The target is the nitrite reductase small subunit NirD from Burkholderiales.

Target sequence: MSQAHHPETWTAICTLRDIVPNTGVCALVDRQQVAVFRIGRGEEVYAIANFDPNSQANVLSRGLVGSLGDRIVVASPIYKHHFDLRTGECLEAPEHSVTAYAARVYDGKVWVAASATTGAATPAGVEEELAA

Starting binder sequence: RLTFKEEIAKALRELDDEFSESLIEEIIDYFEDYRDEAKDSGLDYAVFSFLHGDYIYTFSAGFSDEDDYILTELEIESRRRRQ

Predicted starting complex, target first:
Amino acid sequence: MSQAHHPETWTAICTLRDIVPNTGVCALVDRQQVAVFRIGRGEEVYAIANFDPNSQANVLSRGLVGSLGDRIVVASPIYKHHFDLRTGECLEAPEHSVTAYAARVYDGKVWVAASATTGAATPAGVEEELAA
Amino acid sequence: RLTFKEEIAKALRELDDEFSESLIEEIIDYFEDYRDEAKDSGLDYAVFSFLHGDYIYTFSAGFSDEDDYILTELEIESRRRRQ
């Protein structure tokens, strides 16, 4: 009997083609609302929490994607705070940063890790080993 | 010299045949809404896409020195098989 098994840390949320380039979608990943963004027409994807602490609303997937300086960010639709898509950092108020999640494209699908990436650790090596 | 609306209309007419003038105006209205949102967003450079019918429209725009967004790229992609 499997008394406890770790929930799968990676969830396929949709096919890559389901995400319009340069937009975000909201997905439930292990009961967490996650905003998943596709940048460009390739396989570049990012995932951050959908909850914007500045506005107290689950809205980040609806934000406008673009650049601010050298960063790729989303601008929250409510008060226009900017969140770095790689790290979840809120540029105007780092204390209001949100969780960043590992996200990858594999086999035409977008996968998101349910466990938060802690700090600046990159998940790419782990994802590739899981996908193999 | 083309305005933002005229650049969009030109690009849509170059796709040809599937776009009536009324559809072109409808698509331009979507882009006007996105441009207004982008101007309020604080971004140096915005990329926005939306789906309408069988096509995905992608526009890139950035601030000019004149406080206006300048269209820098327009892409139009069919959701059906692209060839």

All structures here are computed, so every effect on binding is a prediction rather than a measurement.

## Mutant 1: R82D

Binder Arg82, in the C-terminal loop, lies close to the like charge of target Arg17. R82D reverses the binder's charge there.

The prediction is essentially unchanged, and the starting design remains the incumbent. Asp82 only grazes target Arg17, while binder Tyr34 gains contact with target Leu64. Removing the repulsion may matter little at a flexible chain end.

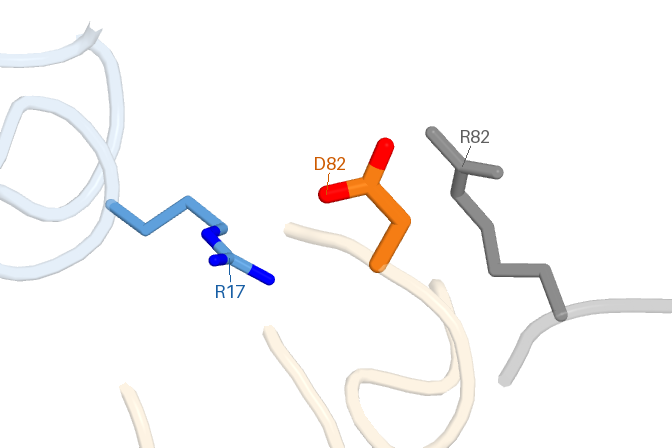
R82D near target Arg17, with the old binder superposed on the new pose, the old side chain gray, the new one orange and target residues blue. The close-ups each come from a single predicted structure, whose polar contacts are dashed; the description keeps to bonds found in a majority of the models.

## Mutant 2: D44S, A46V, F48E

These mutations all fall in the binder's first strand. Asp44 pairs backbones with target Ser67, rests against Leu68 and hydrogen-bonds to the Gly69 backbone. Ala46 brushes target Val65 and Gly66, and Phe48 brushes target Leu64.

The mutant comes out behind in the prediction. Val46 and Glu48 both contact target Leu64, but Ser44 has only a hydrogen bond to the target's Ser67 backbone. Weaker anchoring of the strand is a plausible cause, though no mutation is tested alone.

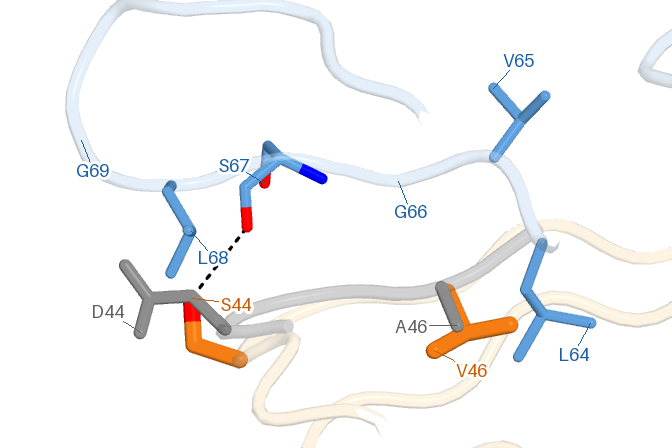
D44S and A46V beside the target segment from Leu64 to Gly69.

## Mutant 3: A38G, D40F, A46S

In the binder's second helix, Ala38 lightly touches target Leu64, and Asp40 target Lys80. Ala46, on the first strand, skims target Val65 and Gly66.

By the model, this mutant is far less likely to bind, and it has no reliable placement on the target. Glycine may loosen the helix, and phenylalanine removes a negative charge near a lysine, but the effects cannot be separated.

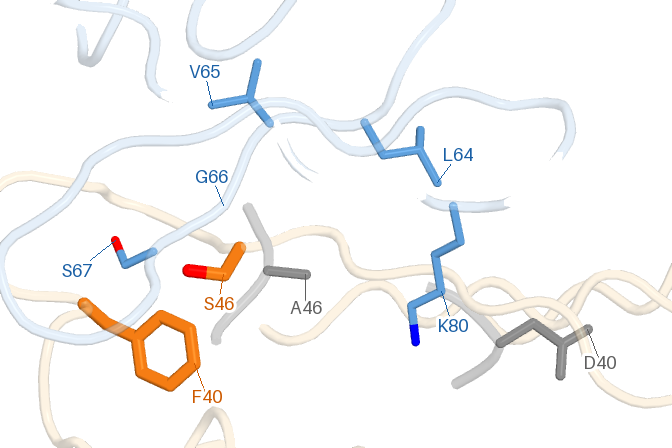
A46S and D40F with target Leu64 through Ser67 and Lys80.

## Mutant 4: T58I

Thr58, in the binder's second strand, makes marginal contact with target Asn22. T58I keeps its β-branching and removes its hydroxyl.

The modelled interface improves, and this mutant becomes the incumbent. Ile58 packs against target Pro21, which binder Ile56 releases, and binder Val47 gains packing on target Val65. Isoleucine suits a strand and probably covers the nonpolar proline ring better than threonine can.

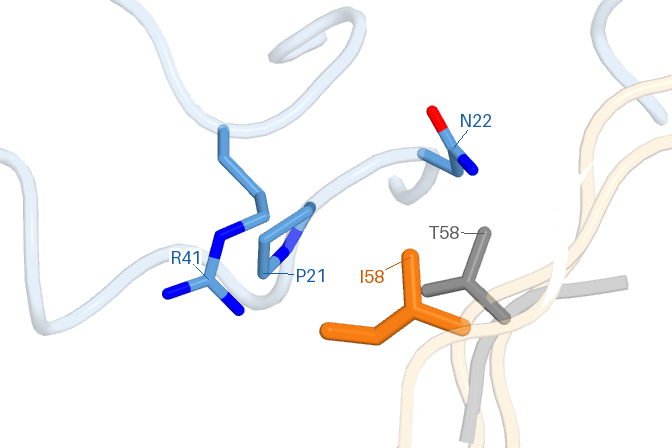
T58I with target Pro21, Asn22 and Arg41.

## Mutant 5: R82N

In the incumbent, the binder's loop residue Arg82 has no lasting contact with the target. R82N makes it shorter and neutral.

The calculation disfavors the mutation, so Arg82 stays. Asn82 is equally detached, and the contacts do not explain the loss.

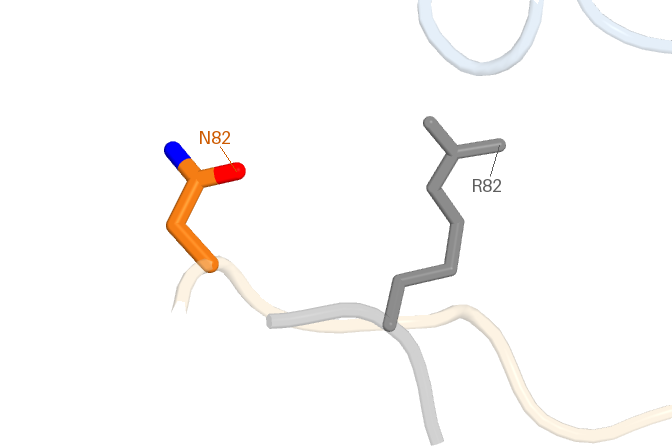
R82N, with the old binder superposed on the new pose and no target residue near enough to draw.

## Mutant 6: D40E

Asp40, in the binder's second helix, does not consistently touch the target. D40E lengthens it by one methylene.

This mutant falls behind the incumbent in the prediction. Glu40 just reaches target Lys80, but forms no salt bridge. Nothing in the contacts accounts for the decline.

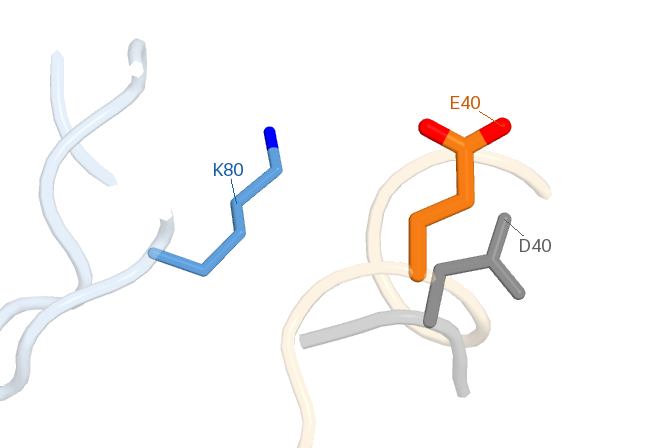
D40E beside target Lys80.

## Mutant 7: L43Q

Leu43 sits in the binder loop leading into the first strand and packs against target Leu64 and Gly66. L43Q substitutes a polar side chain of similar size.

The mutation is predicted to be severely damaging, and the model cannot settle on a bound arrangement. Leucine probably anchors the loop on a hydrophobic patch, where a glutamine amide would shed water without finding good hydrogen-bond partners.

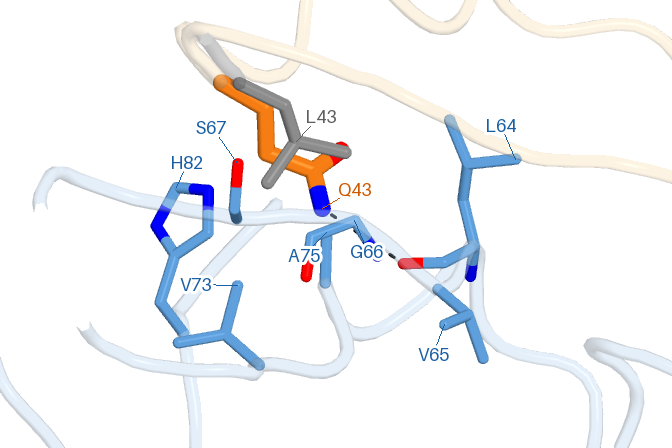
L43Q with target Leu64 through Ser67, Val73, Ala75 and His82.

## Mutant 8: S41Y, G42A, L43Y

These mutations span the binder's turn from helix to strand. Ser41 makes a backbone hydrogen bond to target His82, Gly42 grazes target Leu68 and His82, and Leu43 lies on target Leu64 and Gly66.

The calculation strongly disfavors the combination and yields no dependable complex. The tyrosines may crowd the junction, and alanine may restrict a turn that needs glycine. Losing Leu43 could suffice, given Mutant 7.

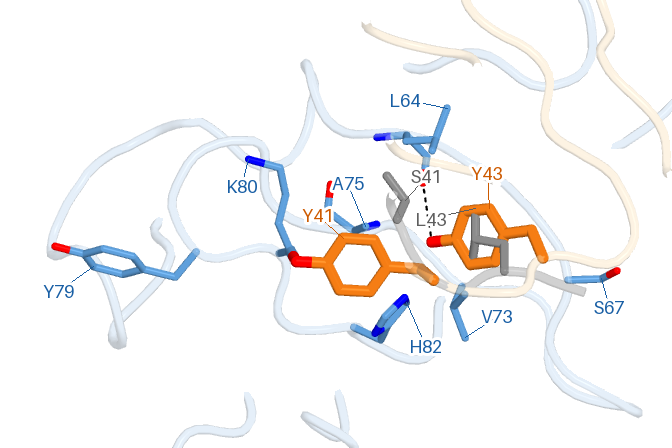
L43Y and S41Y near target Leu64, Ser67, Val73, Ala75, Tyr79, Lys80 and His82.

## Mutant 9: D40E, Y45V, V47F, R79E

On the binder's first strand, Tyr45 pairs backbones with target Ser67, while Val47 pairs with target Val65 and packs against it and Asn22. Binder Asp40 and the third strand's Arg79 have no persistent target contacts.

The mutant comes out ahead in the prediction and becomes the incumbent, with all four mutations. Strand pairing survives, and Phe47 extends the packing to target Ile39, Gly66 and Ile72. Glu40 grazes target Lys80, and Glu79 target Arg17. Binder Ile56 regains target Pro21, and binder Glu77 switches its salt bridge from target Arg41 to Arg38.

Fuller hydrophobic packing by Phe47 is an attractive explanation, but it is not isolated. D40E was disfavored alone, so being carried forward does not show that it helps.

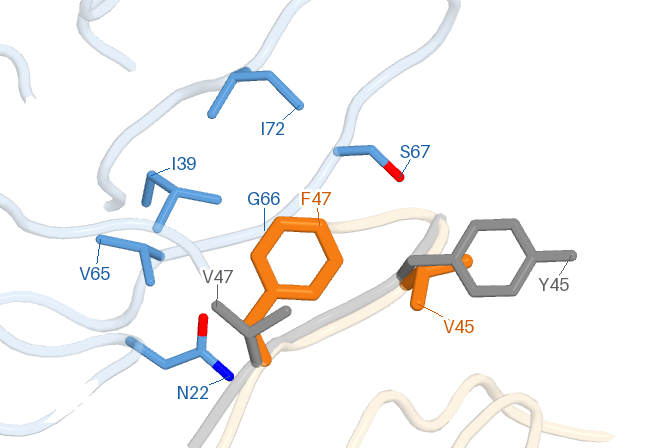
V47F and Y45V with target Asn22, Ile39, Val65, Gly66, Ser67 and Ile72.

## Mutant 10: A9V, D16K, D44E

Binder Ala9, in the first helix, and Asp16, in a loop, make no stable target contact. Asp44 engages target Ser67, Leu68 and Gly69.

The modelled interface deteriorates. Glu44 preserves the aspartate's contacts, and Val9 and Lys16 add none. Binder Ala46 loses its packing on target Leu64, and binder Glu77 returns from target Arg38 to Arg41. A small shift in seating may be responsible, but no single cause stands out.

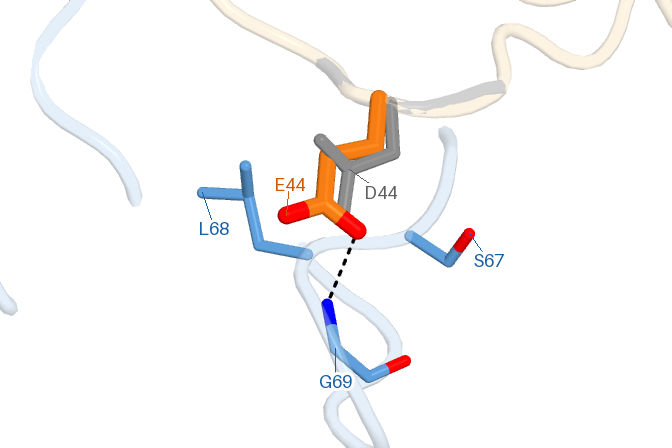
D44E with target Ser67, Leu68 and Gly69.

## Mutant 11: E40D, F47R, F59R, R81F

Binder Phe47 covers the target patch around Ile39, Val65 and Ile72. The other binder residues touch lightly: Glu40 at target Lys80, the second strand's Phe59 at target Asn22, and the tail's Arg81 at target Arg17.

This mutant finishes far behind in the prediction. Arg47 keeps the strand pairing but loses target Ile72, and Arg59 presses against target Pro21 and the like-charged Arg41. Binder Ile56 and Ile58 leave Pro21, though binder Tyr57 gains it, and binder Phe48 loses its backbone hydrogen bond to target Asn22. Charge on a nonpolar patch and repulsion between arginines probably both contribute.

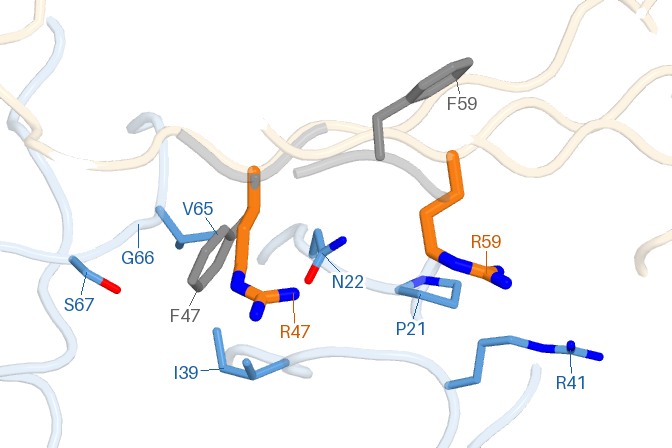
F47R and F59R with target Pro21, Asn22, Ile39, Arg41 and Val65 through Ser67.

## Mutant 12: L23N, S41A, I76V

In the binder's second helix, Leu23 has no regular target contact, and Ser41 makes its backbone hydrogen bond to target His82. Ile76, on the third strand, brushes target Arg41.

The model rates this mutant less likely to bind. Ala41 keeps the hydrogen bond, while Asn23 and Val76 stay off the target. Among other shifts, binder Ala46 leaves target Leu64 and binder Ile56 leaves target Pro21. Trimming hydrophobic side chains might also weaken the binder's own fold.

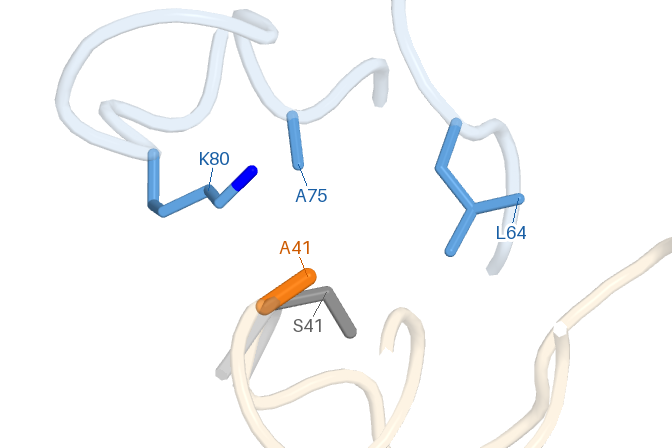
S41A with target Leu64, Ala75 and Lys80.

## Mutant 13: S41A

Here S41A is made alone, removing the hydroxyl from the binder residue that hydrogen-bonds to target His82.

It is predicted to be damaging. The backbone bond persists, but binder Ala46 and Phe48 lose their packing on target Leu64, and binder Glu77 loses its bridge to target Arg38. The hydroxyl may help shape the end of the helix and so position the following strand. This mutation could also account for Mutant 12's decline.

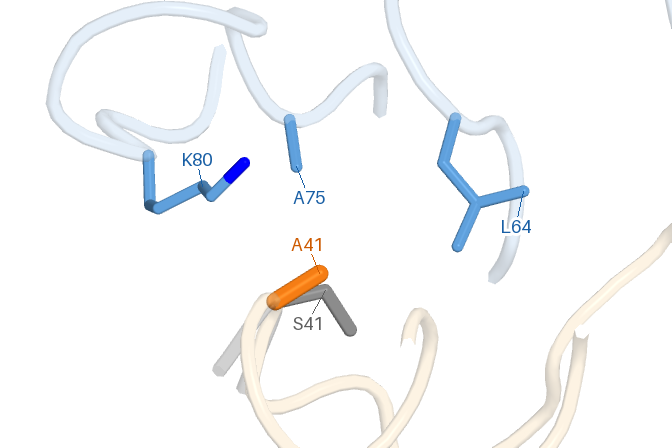
S41A on its own, near target Leu64, Ala75 and Lys80.

## Mutant 14: F59L, E75Y, I76T, E77K

On the binder's third strand, Glu75 packs and forms a salt bridge with target Arg41, Ile76 grazes that arginine, and Glu77 bridges to target Arg38. Binder Phe59 brushes target Asn22.

The modelled interface deteriorates sharply. Tyr75 still packs on and hydrogen-bonds to target Arg41, but both salt bridges disappear. Thr76 and Lys77 make no steady contact, and Leu59 remains peripheral. The likely lesson is that these target arginines prefer an acidic surface opposite them.

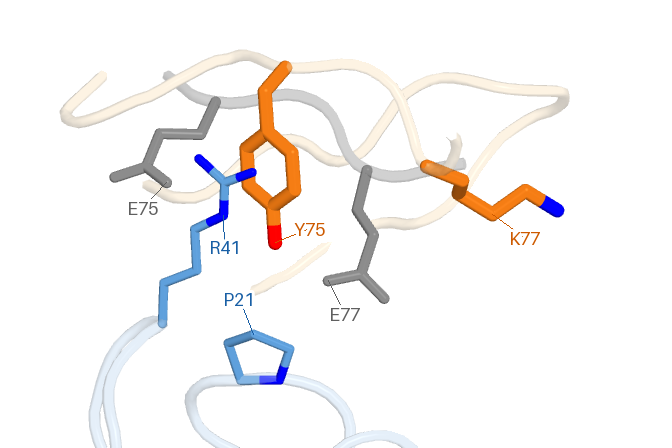
E77K and E75Y with target Pro21 and Arg41, the old binder superposed on the new pose.

## Mutant 15: A38I, E40K, V45M, F59N

Binder Ala38, Glu40 and Phe59 lightly touch target Leu64, Lys80 and Asn22, respectively. Binder Val45 pairs backbones with target Ser67.

The mutant is much less likely to bind, by the model, which finds no convincing docked position. Lys40 may repel target Lys80, and Ile38 may be too bulky, but neither inference is tested separately.

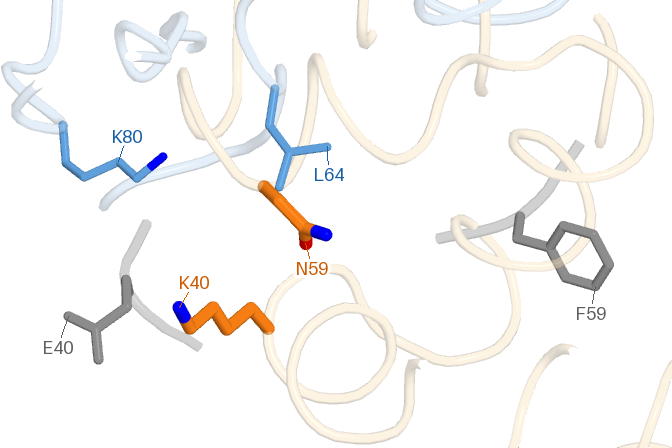
F59N and E40K with target Leu64 and Lys80, the mutant superposed on the earlier design's pose.

## Mutant 16: A38S, L43F, F47L, I76L

Binder Leu43 packs on target Leu64 and Gly66, and binder Phe47 on the patch that includes target Ile39 and Ile72. Binder Ala38 and Ile76 skim target Leu64 and Arg41, respectively.

The combination is heavily disfavored by the calculation. Phe43 spreads onto target Val65, Val73, Ala75 and His82, but Leu47 gives up target Ile39 and Ile72, and binder Ala46 and Phe48 leave target Leu64. The larger ring at 43 may displace the strand while leucine underfills the site at 47. More contacts at one position need not mean a better fit.

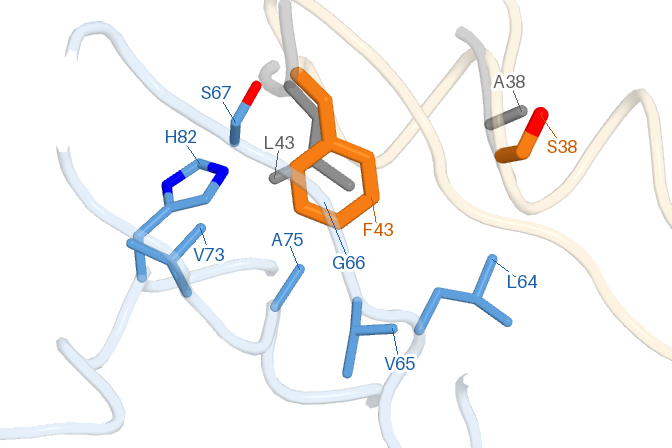
L43F and A38S with target Leu64 through Ser67, Val73, Ala75 and His82.

## Mutant 17: F59V, S78K, R82N

Binder Phe59 only grazes target Asn22. Ser78, on the binder's third strand, and Arg82, in its tail, lack steady target contacts.

Together the mutations are predicted to be advantageous, and all three enter the new incumbent. Val59 makes a backbone hydrogen bond to target Asn22, while Lys78 and Asn82 remain unengaged. Binder Tyr34 and Glu37 replace Ala46 and Phe48 against target Leu64. Binder Glu77 packs on target Arg41, and binder Ile56 releases target Pro21.

A compact, strand-favoring valine may let the backbone approach Asn22, although the credit cannot be assigned. R82N alone was disfavored in an earlier background.

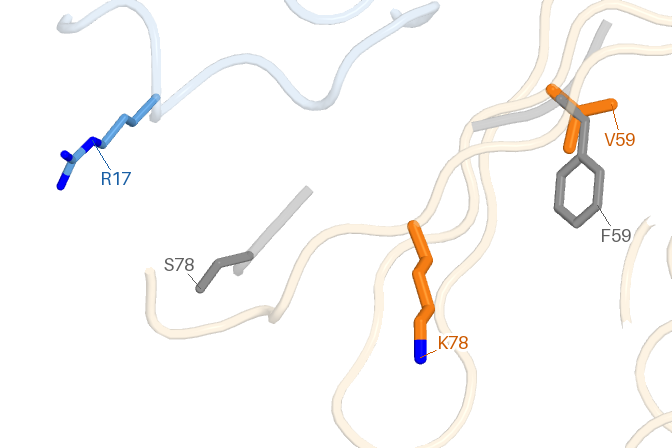
F59V and S78K, with target Arg17.

## Mutant 18: F48L, S64D, I70E

Phe48, in the binder's first strand, makes a backbone hydrogen bond to target Asn22. The binder's loop residues Ser64 and Ile70 have no sustained target contact.

The mutant comes out far behind in the prediction, and the incumbent stands. Leu48 keeps the hydrogen bond, and Asp64 and Glu70 stay clear of the target. These contacts leave the loss unexplained, though the binder's own packing may suffer.

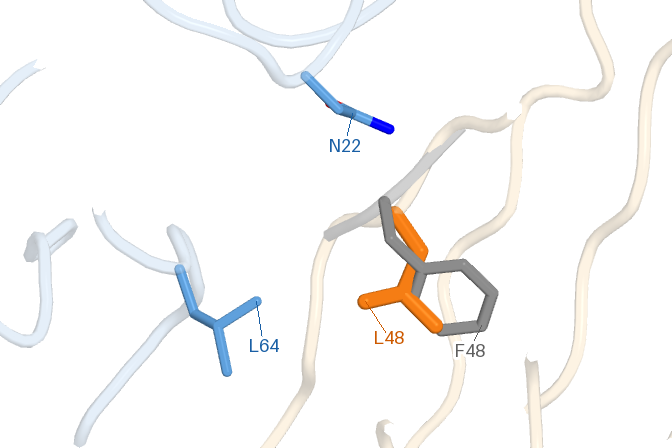
F48L with target Asn22 and Leu64.

## The overall best design

Mutant 17 is the best design, with a confidently modelled interface, and it comes out far ahead of the start in the prediction. It carries D40E, Y45V, V47F, T58I, F59V, S78K, R79E and R82N.

Final binder sequence: RLTFKEEIAKALRELDDEFSESLIEEIIDYFEDYRDEAKESGLDVAFFSFLHGDYIYIVSAGFSDEDDYILTELEIEKERRNQ

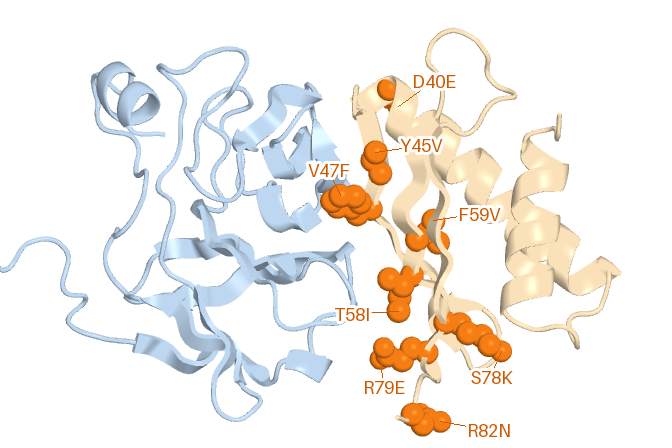
The final complex, with the target pale blue, the binder pale orange and side chains that differ from the start as orange spheres.

## What the target wants

The predictions favor a binder strand paired with the target's edge, with binder Asp44 and Val45 against target Ser67 and binder Phe47 against target Val65. Hydrophobic side chains flank this pairing: Leu43 on target Leu64 and Gly66, Phe47 reaching target Ile39, and Ile58 on target Pro21. Single mutations support leucine at 43, isoleucine at 58 and serine at 41, beside target His82. Support for an aromatic at 47 and valine at 59, whose backbone joins that of Phe48 in bonding to target Asn22, comes only from combinations.

Around this core, the predictions favor acidic side chains facing the target's basic ones. In the final model, binder Glu79 forms a salt bridge with target Arg41, Glu77 packs against that arginine, and Glu40 lies against target Lys80.

They argue against glutamine at binder position 43 and alanine at 41. Less directly, they warn against aromatic bulk at 43, a smaller or charged residue at 47, and positive charge at 40, 59 or 77, facing the target's lysine and arginines.